**A nanobody against a bacterial gamma-glutamylcyclotransferase, edit by edit**

The target is a gamma-glutamylcyclotransferase from Thermodesulfobacteriota, possibly one domain of a longer protein; enzymes of this family release 5-oxoproline from gamma-glutamyl compounds. The binder is a nanobody of 120 residues, numbered sequentially along the chain rather than by an antibody scheme.

Target sequence: MSERSPPSDCVFVYGTLKRGGRYHRRIAPFARAWAEGWVPGRLVDLGAYPGWVPGRGRVWGEVVRIEPAAEALAVLDDLEDYHGPGDPANLYERVRVRVETGTGPVEAWAYRYLGPTAGRRVVPGGRWPVGRPGLG

Starting nanobody: QVQLQESGGGLVQAGGSLRLSCAASGSSIIIYDMGWYRQAPGKQRELVAHSELLGYATYADSVKGRFTISRDNAKNTVYLQMNSLKPEDTAVYYCNAERVKRTGTIYDYWGQGTQVTVSS

The starting design sits on a surface built from helices and nearby loops. Its CDR1 places I30 on the target's E71 and V75, I31 on V75 and D78, and D33 in salt bridges with R25 and R26. In CDR2, E52 pairs with R25 and L54 rests on A28 and P29. CDR3 contributes most: R99 and K101 face the acidic D78, with K101 also reaching D81; V100 meets Y23; R102 lies against Y49 and Y92 and pairs with E80; and T103 touches Y49. The structures here are computed, and the effects on binding, however reasonable they sound, are likewise predictions and not measurements.

Each mutant below is compared with the incumbent, the best design up to that point.

1. The first edit is D33R, in CDR1. D33 forms salt bridges with the target's R25 and R26, so the edit replaces an acid with a base at a basic site. The mutant is predicted to bind more weakly, and the incumbent stays. The model gives no reliable placement for R33. The likely reason is charge: an arginine here would face two others.

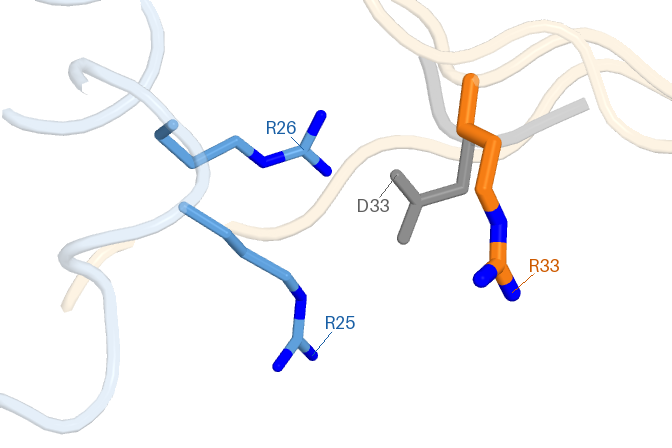
Close-up of D33R beside the target's R25 and R26, with the old side chain in gray, the new one in orange and the target's residues in blue. Throughout, dashed lines are the polar contacts of just the one model drawn; a bond that most other predictions lack is treated as absent in the text.

2. The next edit is T103R, in CDR3. T103 is a small polar residue resting on the target's Y49, and arginine is much longer and charged. Predicted binding is reduced, so T103 is kept. No dependable position emerges for R103, and its contacts can't be read. The extra size may simply be hard to fit at a spot that held a small side chain.

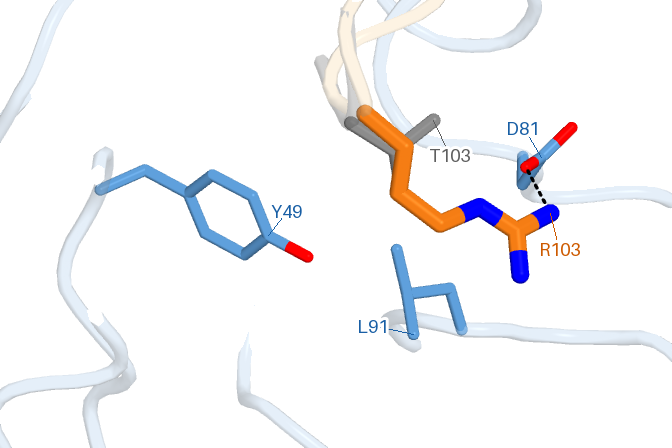
Close-up of T103R, with the target's Y49, D81 and L91.

3. R99Y changes another CDR3 residue. R99 makes a salt bridge with the target's D78, and tyrosine offers an aromatic ring without the positive charge. The mutant comes out far behind in the prediction, and R99 remains. Y99 can't be placed with confidence. Loss of the charge opposite D78 is the probable cause.

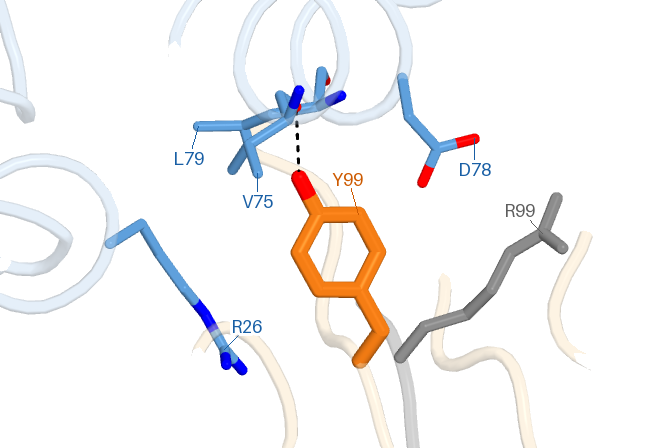
Close-up of R99Y, with the target's R26, V75, D78 and L79.

4. I31K returns to CDR1. I31 lies against the target's V75 and D78, and its backbone hydrogen-bonds to R26. Lysine keeps some length but adds a positive charge. The prediction is a loss, and the incumbent is unchanged. The modelled pose of K31 is too uncertain to interpret. A charged group probably suits V75 less well than isoleucine does, and the nearby D78 does not appear to make up for it.

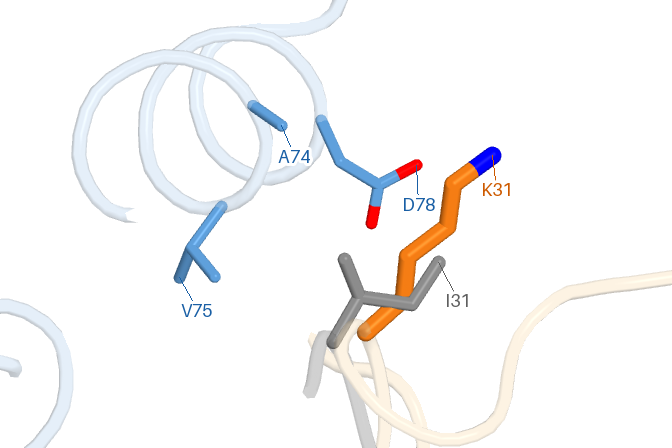
Close-up of I31K, with the target's A74, V75 and D78.

5. R102G removes a whole side chain from CDR3. R102 lies against the target's Y49 and Y92, pairs with E80, and shares a backbone-to-backbone hydrogen bond with L79. Predicted binding is essentially unchanged, and the edit is not carried forward. G102 keeps the backbone bond to L79 and loses the rest, while the binder's V100 gains a contact with R26. The arginine side chain therefore seems to add little overall, despite its many contacts.

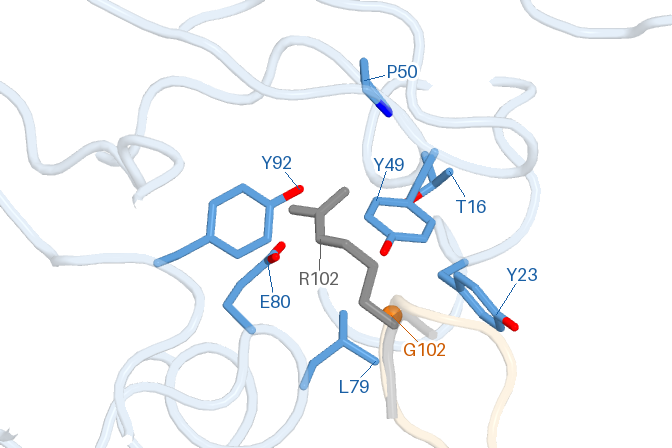
Close-up of R102G, with the target's T16, Y23, Y49, P50, L79, E80 and Y92.

6. R102D tests the same position in the same incumbent, where R102 still pairs with E80 and touches the two tyrosines. This edit turns a positive side chain into a negative one. There is a large predicted loss, and R102 stays. D102 has no trustworthy pose. Repulsion from E80 is a likely contributor, since simply removing the side chain costs almost nothing in the prediction.

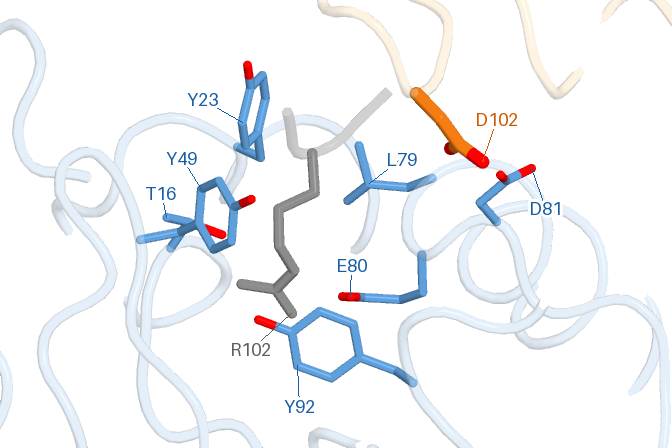
Close-up of R102D, laid onto the earlier design's pose, with the target's T16, Y23, Y49, L79, E80, D81 and Y92.

7. K101T concerns the neighboring CDR3 residue. K101's side chain makes salt bridges with the target's D78 and D81 and a hydrogen bond to the backbone of D78; its own backbone bonds to Y23. Threonine is shorter and uncharged. The mutant is predicted to bind much worse, and K101 is retained. The model does not settle on a position for T101. Losing a positive charge between two aspartates is the plainest explanation.

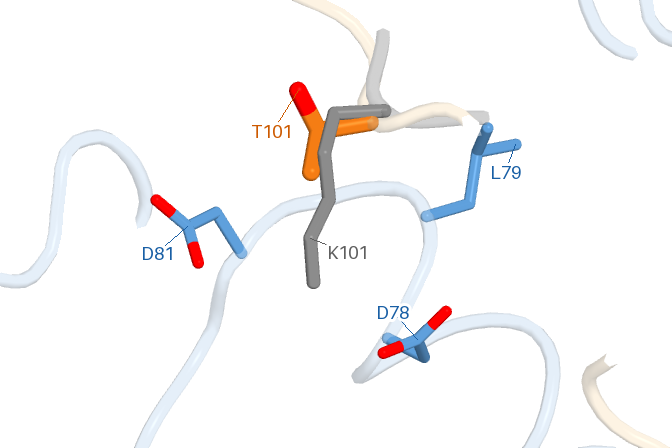
Close-up of K101T, with the target's D78, L79 and D81.

8. R99K revisits the partner of the target's D78, exchanging one positively charged side chain for another. Predicted binding is about the same, so the incumbent keeps R99. K99 still forms the salt bridge with D78 and lies against it. Taken with the tyrosine mutant, this suggests that positive charge matters more here than the exact side chain.

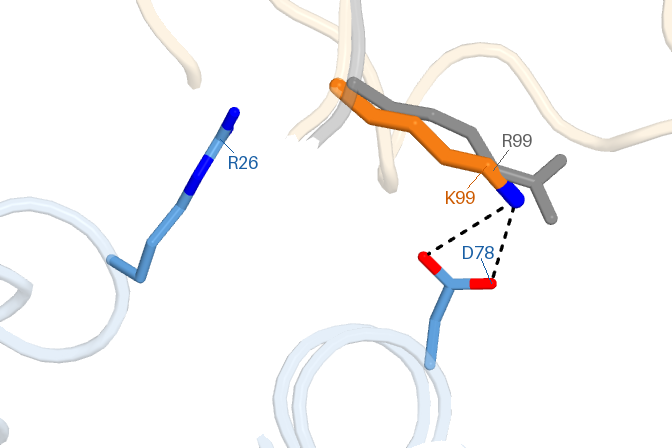
Close-up of R99K, with the target's R26 and D78.

9. L53R moves to CDR2. L53 makes only slight contact with the target's R26, P29 and V75, and the edit exchanges a greasy side chain for a long, charged one. The mutant comes out behind in the prediction, and L53 is kept. R53 is not confidently positioned. A positive charge close to R25 and R26 is probably unwelcome.

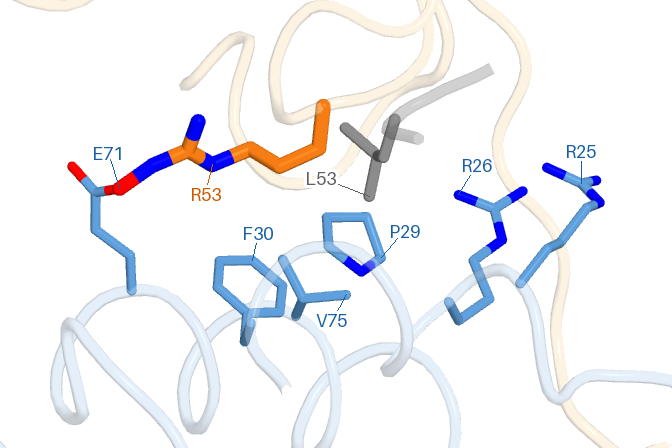
Close-up of L53R, with the target's R25, R26, P29, F30, E71 and V75.

10. R102M comes back to the CDR3 position that touches the target's Y49 and Y92 and pairs with E80. Methionine gives up the charge but keeps a long, flexible, nonpolar side chain. Predicted binding is improved, and M102 is carried forward in a new incumbent. M102 now touches T16, Y23, Y49, L79 and E80, and the backbone bond to L79 persists. A nonpolar side chain probably suits the tyrosines and leucine here better than a charged one.

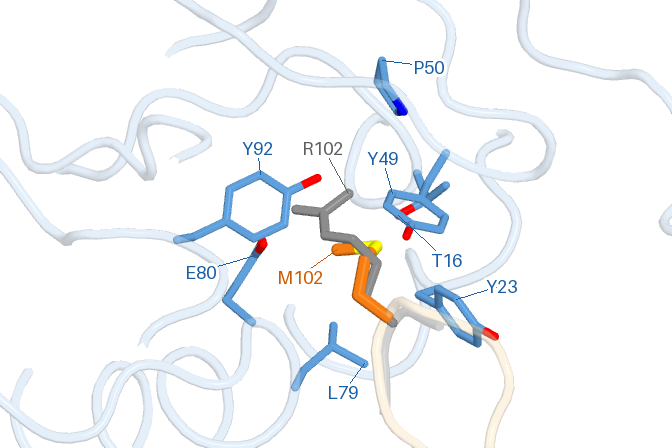
Close-up of R102M, with the target's T16, Y23, Y49, P50, L79, E80 and Y92.

11. L54G, made in the M102 design, strips the side chain from a CDR2 leucine that rests on the target's P29. The mutant is predicted to bind more tightly, and G54 joins M102 in the incumbent. G54 has only a faint contact with P29. The contacts do not explain this gain, because the edit removes one and adds none in its place.

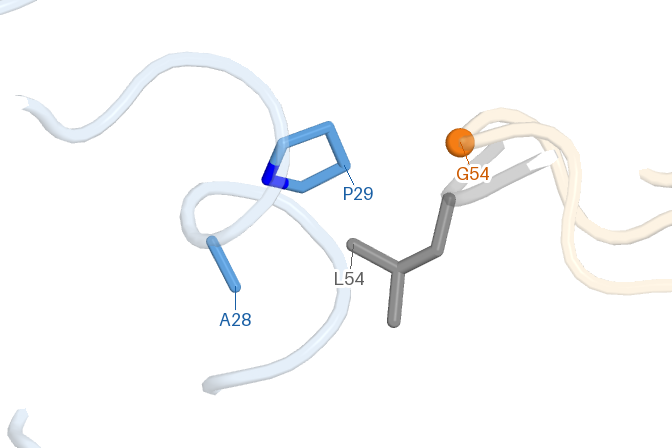
Close-up of L54G, with the target's A28 and P29.

12. M102R puts the original arginine back, now alongside G54. In the incumbent, M102 touches the target's T16, Y23, Y49 and L79. The prediction shows a large loss, and M102 stays. R102 recovers its salt bridge with E80 and touches Y49, L79 and Y92, with the backbone bond to L79 intact. A charged contact at the edge of this patch appears to be worth less than the nonpolar one it displaces.

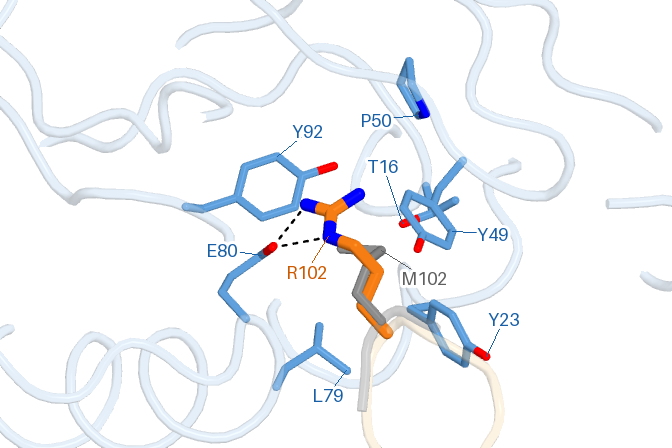
Close-up of M102R, with the target's T16, Y23, Y49, P50, L79, E80 and Y92.

13. L53G empties another CDR2 position. In the current incumbent, L53 lies against the target's R26, F30 and V75. The mutant is predicted to bind worse, so L53 remains. G53 only grazes P29; elsewhere, the backbones of I31 and K101 gain hydrogen bonds to R26 and Y23. Those gains do not seem to offset the lost nonpolar contact with F30 and V75.

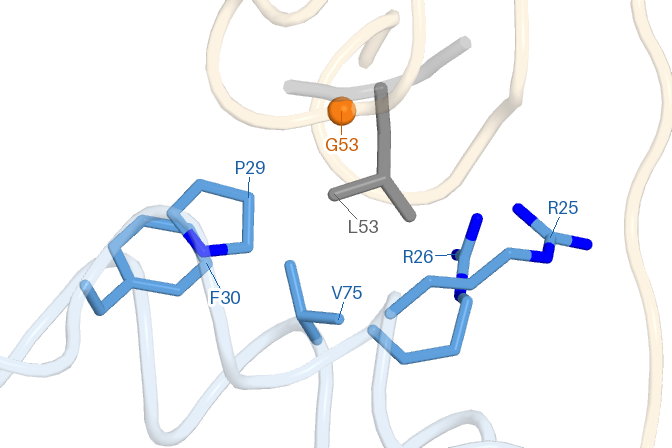
Close-up of L53G, with the target's R25, R26, P29, F30 and V75.

14. I30K places a lysine in CDR1 where I30 lies against the target's E71. On charge alone, the new pairing might look attractive. Instead, predicted binding is greatly reduced, and I30 is kept. K30 has no pose firm enough to show whether it ever meets E71. The contacts leave the size of this loss unexplained.

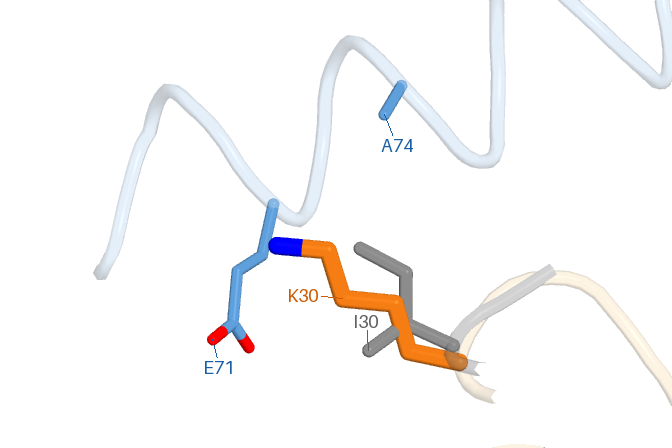
Close-up of I30K, laid onto the earlier design's pose, with the target's E71 and A74.

15. T103F tries an aromatic ring where T103 touches the target's Y49. Another ring nearby might seem a natural partner for that tyrosine. The mutant falls far behind in the prediction, and T103 stays. F103 is left without a credible placement. As with arginine at this position, size is a plausible problem, since both replacements are much larger than threonine.

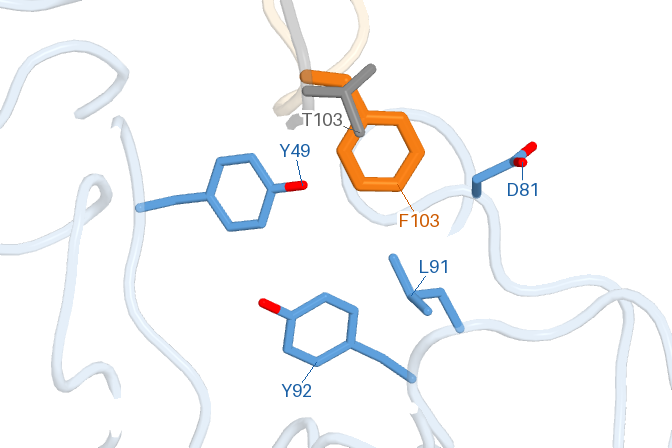
Close-up of T103F, with the target's Y49, D81, L91 and Y92.

16. L53V makes a smaller change at the CDR2 residue that touches the target's R26, F30 and V75, trimming the side chain but keeping it nonpolar. The mutant comes out ahead in the prediction, and V53 is carried forward. V53 keeps F30 and V75 but drops R26. K101's backbone gains a hydrogen bond to Y23, while E52 loses its salt bridge with R25. A slightly smaller nonpolar side chain may fit better, though these mixed changes do not prove it.

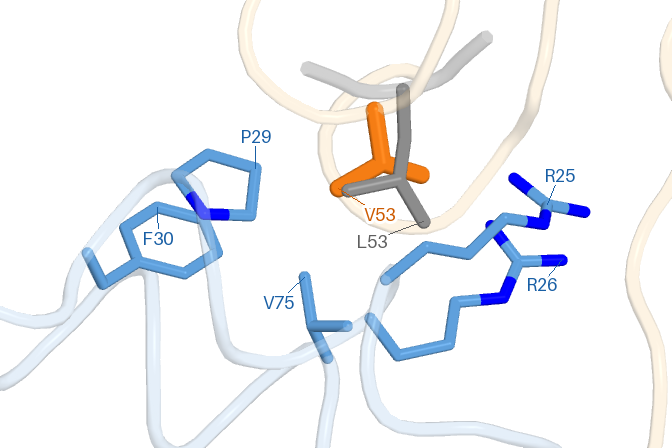
Close-up of L53V, with the target's R25, R26, P29, F30 and V75.

The last mutant is the overall best: the starting nanobody with R102M, L54G and L53V. It is predicted to bind far better than the start, through an interface modelled with moderate confidence.

Final nanobody: QVQLQESGGGLVQAGGSLRLSCAASGSSIIIYDMGWYRQAPGKQRELVAHSEVGGYATYADSVKGRFTISRDNAKNTVYLQMNSLKPEDTAVYYCNAERVKMTGTIYDYWGQGTQVTVSS

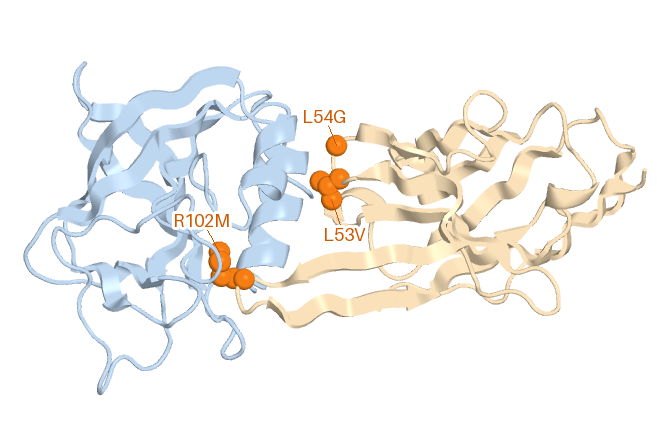
The whole final complex, with the target in pale blue, the binder in pale orange, and the side chains that differ from the start as orange spheres.

What this target wants, as far as the predictions go, is a binder with its charges matched and its center nonpolar. They favor positive side chains at 99 and 101, facing the target's D78 and D81; at 99, lysine does about as well as arginine. They favor an acid at 33, opposite R25 and R26, where arginine fares worse. At 102, beside Y23, Y49 and L79, methionine beats arginine, glycine merely matches arginine, and aspartate, close to E80, is to be avoided.

Position 53 favors a modest nonpolar side chain against F30 and V75: valine is preferred to leucine, while glycine and arginine both lose ground. Isoleucine is preferred to lysine at 30 and 31, even with acids close by. Threonine at 103 is best left small, given how arginine and phenylalanine fare. Glycine at 54 is favored over leucine for reasons the contacts do not reveal. E52 was never edited, and its salt bridge is absent from the final model, so its value remains open.